The binder, a nanobody, covered a patch of loops and short strand segments on a BclA C-terminal domain-containing protein from Bacillaceae. Leucine and isoleucine side chains lay there beside small residues that left the backbone open to hydrogen bonding. All structures and effects on binding are a model's predictions, presumably reasonable but never measured.

Target sequence: MYASNTSGGSISFGLGGGASNISLPNNQNINKFSVDPTNTSFIVLESGRYYITYQVNTTASLGVGAGTRILRNGAAIPGTILTPALGTSTYNNDCIASLNAGDTLSLQLFSTILLIATLLSANGSVGAALTIIKLQ

Starting binder: ELQLVESGGGLVQAGGSLTVSCAASGDISGIEAMGWSRQAPGKERELVAEIYNSGIRNYADTVKGRFTISRDNAKNTLYLQMNSLKPEDTAMYYCAALQLKYGEYSLHWGQGTQVTVSG

Modelled complex:
């Protein structure tokens, strides 16, 4: 599957931090998955071994305390977590994982601090993307 | 450089009221949100209230209905009006500001002002 966000949008985290599942409504190719109405949850239809990669691109460099991860059934997949030691506007990680039919996957931005994150959309930019390829 | 200075802390009786202030000075451009956190001895720093440039205000559940956050843009001053104070409100109160400069967000903190509620 592939899904992206090219529409932009802002995510705000208060002084207590928080987490937000990124909406991926654009350029969807959801073969072997189903998607919820908000485009934030992707349900695995076939059990197997999968390559998972994601990208998040923001308009400004976010401070230390912001991070990204993939959730499986609400828990972070090891190997997908990225918590940069310096401020960045680009977040990427990947893994190979065994997934079961019925598993729910989400791309999540989280913060431990007050933060405003705006996804890129200018000049055809992709603010977020999730790619999942069944290997076997 | 953005500078944040809190004032107005002190000793107050339970059930009383107090206003704390945060004056922003220096390089104040690019502030998109401001807020208050507090830290009691032996506890983690916790959210109290925040205000965004949009006018949206958020409060911790423990202070809703008792505290009011406001900002005077002409004076570059953030306020926290605290009513019906309780001993559990005793803490160091910190001002925070989220600033966007040169394509980078940074979070700035003041030095804090002590609020002590007796009774």
């Amino acid at each position: 599957m592939y899904a992206s966000n090219t529409s932009g949008g802002s995510i705000s985290f208060g002084l207590g931090g928080g987490a937000s599942n990124i909406s991926l409504p654009n350029n969807q190719n959801i073969n072997k998955f189903s998607v919820d109405p908000t485009n934030t949850s992707f349900i695995v239809l076939e059990s197997g071994r999968y390559y998972i990669t994601y990208q998040v691109n923001t308009t400004a460099s976010l401070g230390v305390g912001a991070g990204t991860r993939i959730l499986r059934n609400g828990a972070a997949i090891p190997g997908t977590i990225l918590t940069p030691a310096l401020g960045t506007s680009t977040y990427n990680n990947d893994c190979i994982a065994s997934l079961n039919a019925g598993d729910t996957l989400s791309l999540q931005l989280f913060s431990t601090i007050l933060l405003i994150a705006t996804l890129l959309s200018a000049n055809g930019s992709v603010g977020a993307a999730l790619t999942i390829i069944k290997l076997q | 450089e953005l500078q944040l200075v809190e004032s107005g802390g002190g000793l107050v009786q339970a059930g009383g009221s107090l206003t704390v202030s945060c004056a922003a000075s220096g390089d104040i451009s690019g502030i998109e949100a401001m807020g208050w956190s507090r830290q009691a001895p032996g506890k983690e720093r916790e959210l109290v209230a925040e205000i965004y440039n949009s006018g949206i205000r958020n409060y911790a559940d423990t202070v809703k209905g008792r505290f009011t956050i406001s900002r005077d843009n002409a004076k570059n001053t953030l306020y926290l009006q605290m009513n019906s104070l309780k001993p559990e409100d005793t803490a160091m109160y910190y001002c925070a500001a989220l600033q966007l400069k040169y394509g980078e967000y940074s979070l700035h903190w003041g030095q804090g002002t002590q609020v002590t509620v007796s009774g």

Initially, binder Ala33, Tyr52, Leu98, Tyr105 and Leu107 gathered around the target's hydrophobic stretch from Ile113 to Ile116. Framework residues Leu47 and Trp109 met target Leu15, whose backbone formed a hydrogen bond with binder Glu50. In CDR3, Gly103 and Tyr105 paired backbone to backbone with target Ser61.

Trial 1 gave the binder lysine in place of Glu32, phenylalanine in place of Tyr52 and arginine in place of Gly103, and ranked far better. Position 32 in CDR1 still only grazed target Ile116, the CDR2 ring at 52 still lay against target Ser12, Leu114 and Ile116, and position 103 kept its backbone bond. These unchanged contacts did not explain the gain, although the binder was now more positive and the ring less polar. This variant became the current lead.

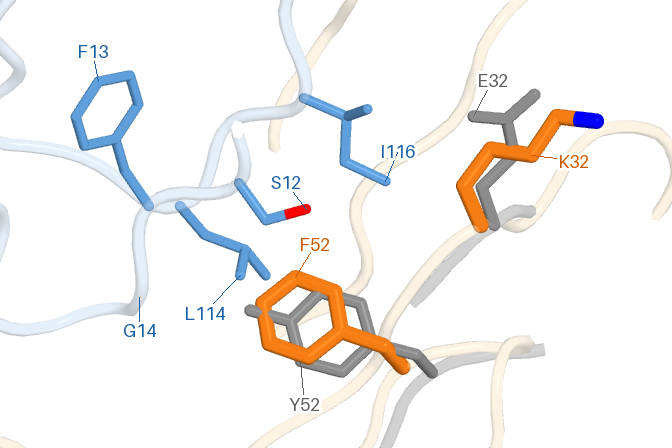
Phenylalanine in place of Tyr52 and lysine in place of Glu32 near target Ser12, Leu114 and Ile116, with old side chains gray, new ones orange and target residues blue. These views use one predicted model apiece and draw its polar contacts as dashes; the description keeps to bonds found in a majority of the models.

With histidine in place of Phe52, tyrosine in place of Leu98 and isoleucine in place of Leu107, trial 2 came out far behind the current lead in the prediction. All the replaced residues had touched target Leu114, and the variant could not be placed reliably. Altering shape and polarity on several sides of that leucine may have spoiled the fit.

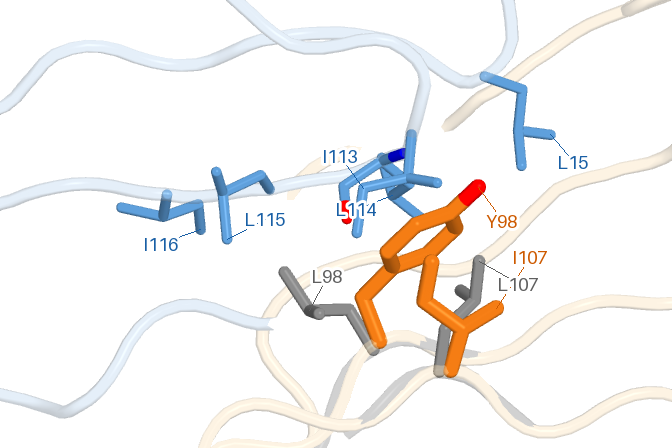
Tyrosine in place of Leu98 and isoleucine in place of Leu107, overlaid on the earlier pose beside target Ile113 to Ile116.

Trial 3 put tyrosine in place of Phe52 and glutamine in place of both Glu104 and Leu107. It ranked far worse. The lead's contacts from Glu104 to target Ser61, and from Leu107 to target Ile113 and Leu114, gave way to an uncertain arrangement, and no single substitution could be blamed.

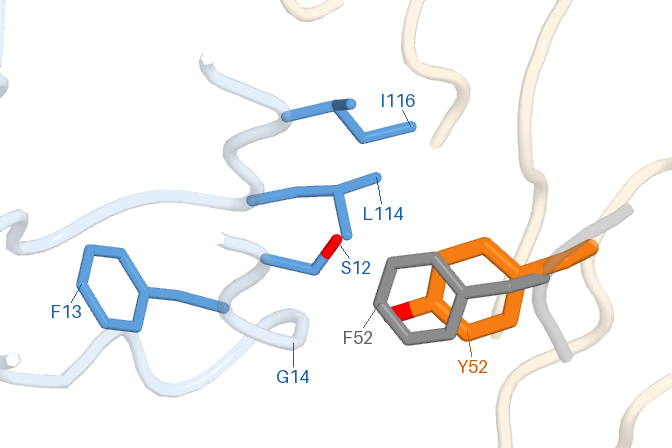
Tyrosine in place of Phe52, with target Ser12, Leu114 and Ile116.

In trial 4, tryptophan in place of Phe52, glutamate in place of Arg103 and isoleucine in place of Leu107 made the modelled interface deteriorate sharply. The larger ring additionally reached target Phe13, Lys32 settled against target Ile116, and Glu103 retained the backbone bond. However, position 107 lost target Leu114, and binder Tyr105 lost target Leu62. Looser CDR3 packing or the charge reversal may have outweighed the new contacts.

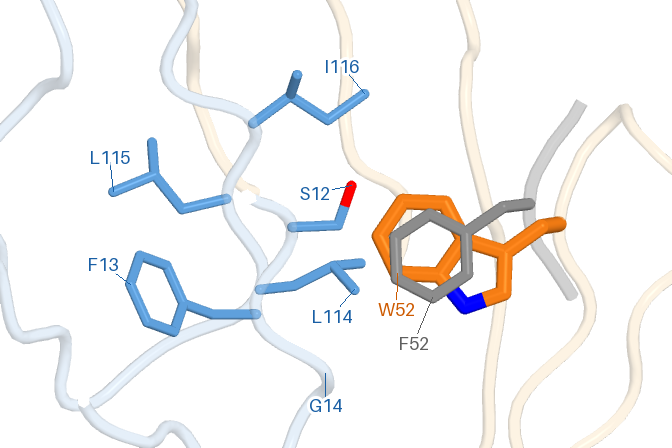
Tryptophan in place of Phe52, with target Ser12, Phe13, Leu114 and Ile116.

Tyrosine in place of both Glu50 and Phe52, with valine in place of Arg103, was predicted to destabilize the complex greatly in trial 5. No dependable pose emerged. Glu50 in CDR2 had rested on target Gly14 and bonded to the backbone of target Leu15, a role that a bulky ring probably could not take over from a carboxylate.

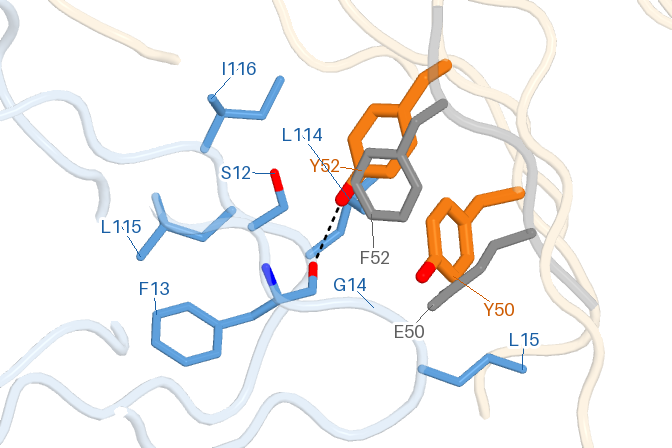
Tyrosine in place of Phe52 and of Glu50, near target Gly14, Leu15 and Leu114.

Trial 6 altered CDR3 with valine in place of Ala96, serine in place of Glu104 and methionine in place of Tyr105, and ranked far worse. Val96 still met target Leu15, but binder Trp109 no longer did, and the short Ser104 merely brushed target Ala60 and Ser61. Met105 kept the backbone bond and contact with target Leu115 and Ile116 while losing target Ala60 and Leu62. The broad tyrosine ring thus seemed better suited to bridging these target segments.

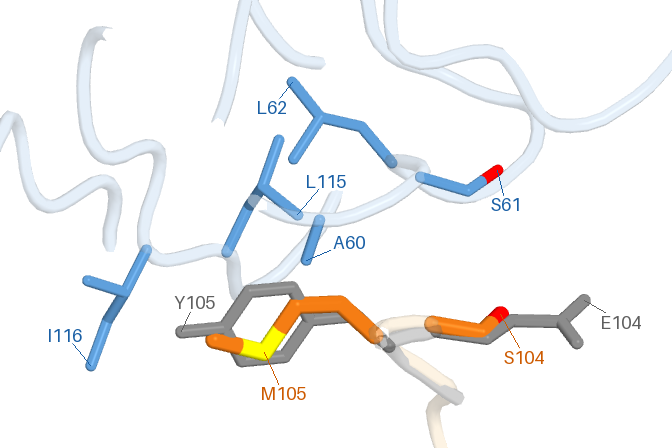
Methionine in place of Tyr105 and serine in place of Glu104, with target Ala60 to Leu62, Leu115 and Ile116.

For trial 7, the binder received methionine in place of Glu50 and tyrosine in place of both Phe52 and Arg103. It fell far behind in the prediction and had no trustworthy placement. Methionine resembles glutamate in length but accepts hydrogen bonds poorly, so loss of the bond to target Leu15 was one plausible cause.

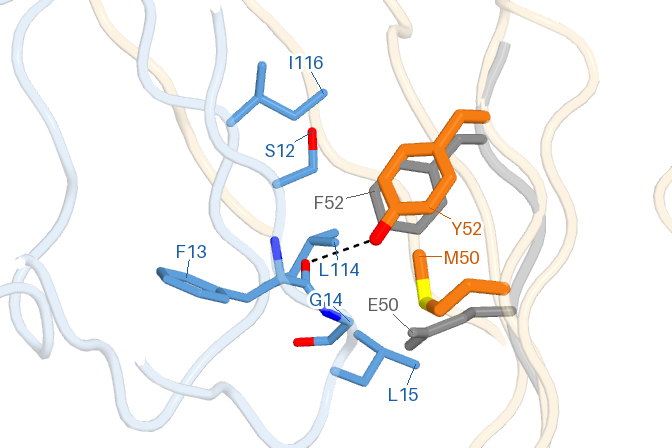
Tyrosine in place of Phe52 and methionine in place of Glu50, beside target Gly14, Leu15 and Leu114.

Trial 8 combined leucine in place of Ala33, lysine in place of Arg103 and methionine in place of Tyr105, and was predicted to be strongly destabilizing. The binding geometry was unresolved. Leucine may have crowded the spot where the small Ala33 of CDR1 met target Leu114, while methionine again removed the ring spanning target Leu62 and Ile116.

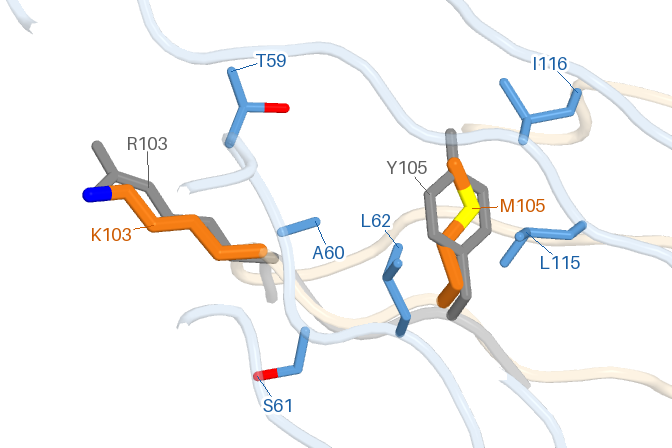
Methionine in place of Tyr105 and lysine in place of Arg103, with target Thr59 to Leu62, Leu115 and Ile116.

Trial 9 introduced tryptophan in place of Phe52, glycine in place of Leu98 and glutamine in place of Leu107, and the modelled interface improved. Gly98 gave up leucine's packing against target Leu114 to Ile116. Gln107 stayed against target Ile113, reached target Leu15, and hydrogen-bonded to the backbones of target Leu15 and Leu114, which a leucine side chain cannot do. Trp52 lay on target Gly14 and Leu114, away from Ser12 and Ile116.

Elsewhere, binder Arg103 gained a hydrogen bond to the backbone of target Thr59, Tyr105 reached target Leu114, and Leu47 reached target Gly16. Binder Ala33, Glu50 and Trp109 lost their packing against target Leu114, Gly14 and Leu15, respectively. Since Trp52 and Gln107 had each appeared in poorer variants that retained Leu98, glycine may have made room for the binder to resettle, though no variant isolated this effect. All three substitutions passed into the current lead.

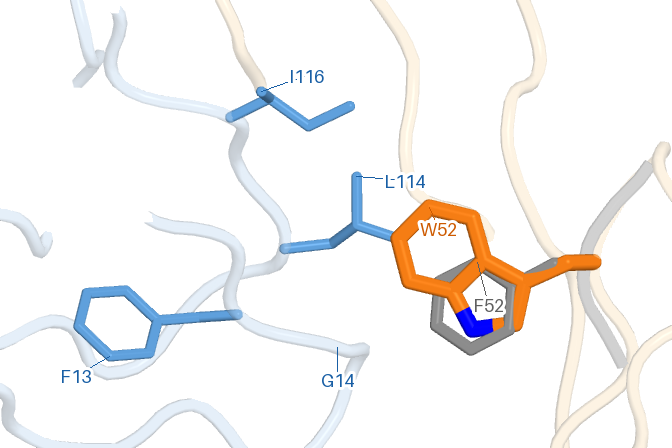
Tryptophan in place of Phe52 near target Phe13, Gly14, Leu114 and Ile116, with the old binder overlaid on the new pose.

With glutamine in place of Lys32, lysine in place of Ile56 and arginine in place of Tyr102, trial 10 ranked about level with the current lead. Gln32 touched target Leu114 as lysine had, and neither position 56 in CDR2 nor 102 in CDR3 made lasting contact before or after. That probably accounted for the tolerance, and the substitutions were not kept.

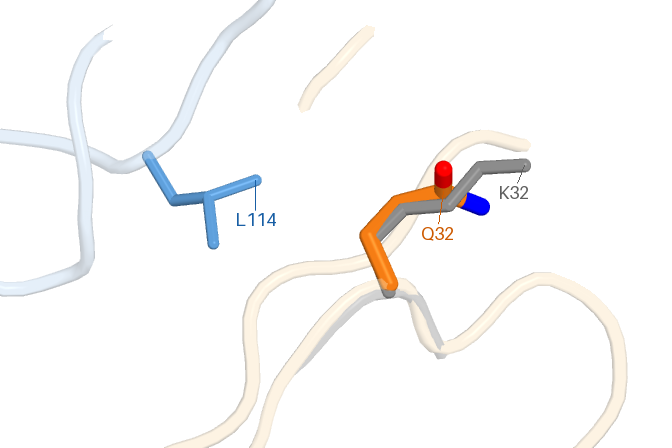
Glutamine in place of Lys32, beside target Leu114.

Trial 11 carried glutamine in place of Lys32, leucine in place of Gly98 and arginine in place of Gln107. It came out far behind in the prediction, without a credible pose. As Gln32 had just been tolerated, suspicion fell on the added bulk in CDR3, which may have disrupted the bonds from position 107 to target Leu15 and Leu114.

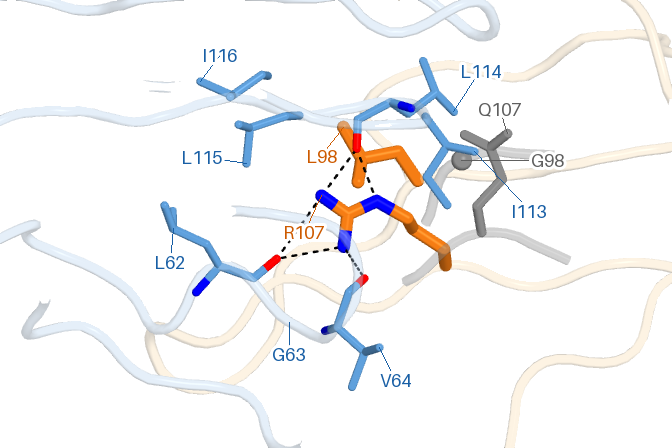
Arginine in place of Gln107 and leucine in place of Gly98, with target Leu62 to Val64 and Ile113 to Ile116.

In trial 12, glutamine in place of Lys32, lysine in place of Ile56 and glycine in place of Arg103 left the ranking essentially unchanged. Gly103 lost the bond to target Thr59 but preserved the pairing with target Ser61, which requires no side chain. The arginine therefore appeared dispensable here, although the current lead stayed as it was.

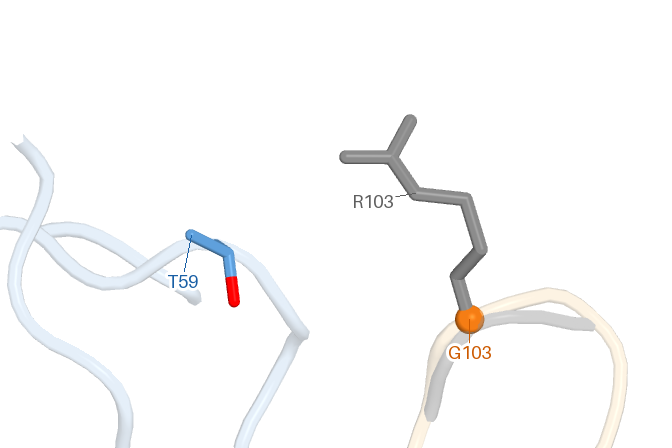
Glycine in place of Arg103, beside target Thr59.

Tyrosine in place of Trp52, glycine in place of Arg103 and arginine in place of Gln107 ranked far worse in trial 13. The binder's position could not be established. Given the tolerance of Gly103, the likelier causes were the smaller ring over target Gly14 and Leu114, or a long, charged residue where glutamine had fitted against target Leu15 and Ile113.

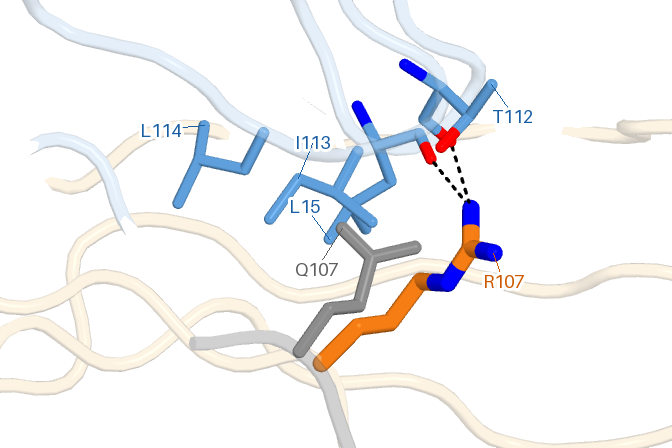
Arginine in place of Gln107, with target Leu15 and Thr112 to Leu114.

Trial 14 used phenylalanine in place of Trp52, serine in place of Asn53 and glutamine in place of Glu104, and the modelled interface deteriorated greatly. Phe52 kept the same target partners, and position 53 remained without steady contact. Gln104 still touched target Ser61 but lost the hydrogen bond to it and the packing against target Gly63. A carboxylate may have suited that loop better, though these modest changes did not fully explain so large a drop.

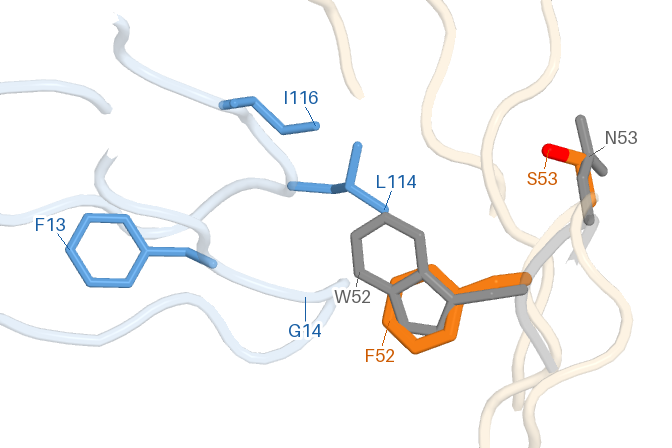
Phenylalanine in place of Trp52 and serine in place of Asn53, near target Phe13, Gly14, Leu114 and Ile116.

Trial 15, with glutamine in place of Lys32, glycine in place of Arg103 and phenylalanine in place of Gln107, was predicted to destabilize the complex severely. Phe107 lay against target Leu15, Ile113 and Leu114 but could not bond to their backbone. Position 32 moved to target Ile116, and binder Ala33 and Glu50 regained their earlier packing, while Leu47, Trp52 and Glu104 lost theirs on target Gly16, Gly14 and Ser61, respectively. The other substitutions had been tolerated in trial 12, suggesting that hydrophobic contact could not replace glutamine's hydrogen bonds.

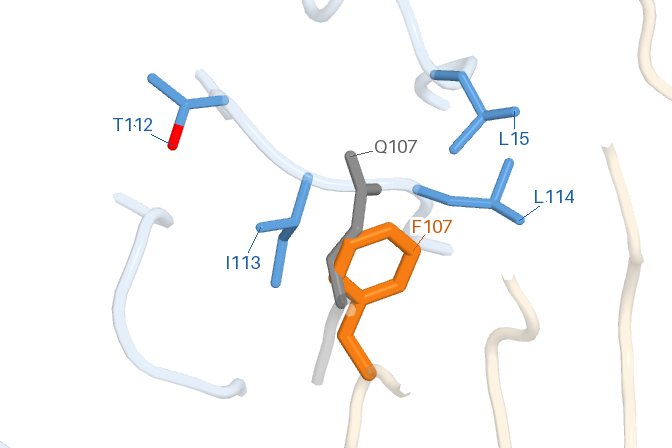
Phenylalanine in place of Gln107, with target Leu15 and Thr112 to Leu114.

Serine in place of both Ala33 and Arg103, with leucine in place of Gly98, put trial 16 far behind in the prediction. No reliable complex was obtained. Ala33 and Gly98 had only skimmed target Leu15 and Leu114, so their value may have lain in being small. As in trial 11, Leu98 seemed a poor match for the resettled interface.

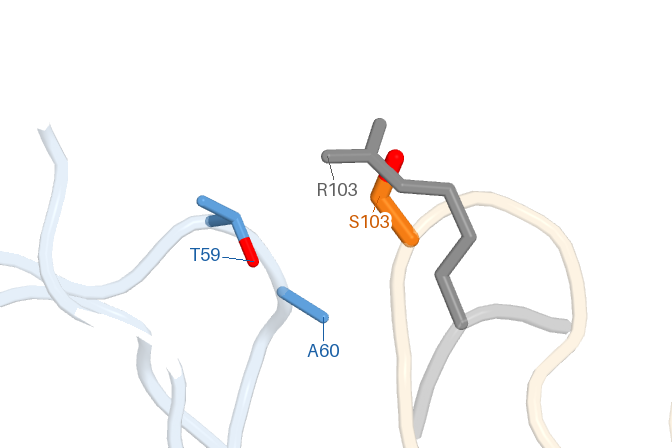
Serine in place of Arg103, beside target Thr59 and Ala60.

Trial 17 placed valine in place of Lys32, asparagine in place of Ala33 and phenylalanine in place of Glu50, and ranked far worse. The pose was again uncertain. Phenylalanine could not supply the side-chain bond to target Leu15, and the CDR1 substitutions may also have disturbed the fit around target Leu114.

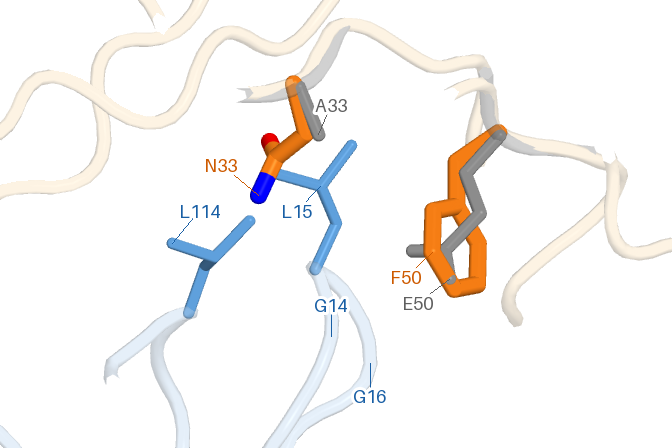
Phenylalanine in place of Glu50 and asparagine in place of Ala33, overlaid on the earlier pose near target Gly14 to Gly16 and Leu114.

The best design overall came from trial 9, carrying Lys32, Trp52, Gly98, Arg103 and Gln107 as its differences from the start. It ranked far better than the starting binder, and its interface was predicted with confidence.

Final binder: ELQLVESGGGLVQAGGSLTVSCAASGDISGIKAMGWSRQAPGKERELVAEIWNSGIRNYADTVKGRFTISRDNAKNTLYLQMNSLKPEDTAMYYCAAGQLKYREYSQHWGQGTQVTVSG

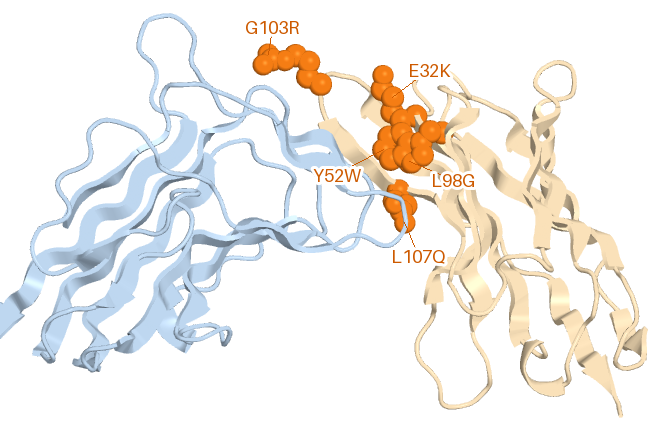
The whole final complex, with the target pale blue, the binder pale orange and side chains that differ from the start as orange spheres.

Taken together, the predictions favored a binder that covered the target's exposed leucines while hydrogen-bonding to the neighboring backbone. Glutamate at binder position 50 engaged target Leu15, and glutamine at 107 linked target Leu15 and Leu114, in company with glycine at 98 and tryptophan at 52. Tyrosine at 105 bridged the target's Ala60 to Leu62 loop and its Leu114 to Ile116 stretch, while glutamate at 104 and the backbones of 103 and 105 held target Ser61. Binder Leu47 and Ala96 provided nonpolar cover for target Leu15, and positions 32, 56, 102 and 103 allowed some variation.

The predictions disfavored combinations with aromatic or nonpolar residues at 50, residues larger than alanine at 33, serine or glutamine at 104, or methionine at 105. Once Gly98 and Gln107 were present, they also disfavored those with leucine at 98, a smaller ring at 52, or arginine or phenylalanine at 107. Because substitutions always came in groups, each of these single-position preferences remained an inference.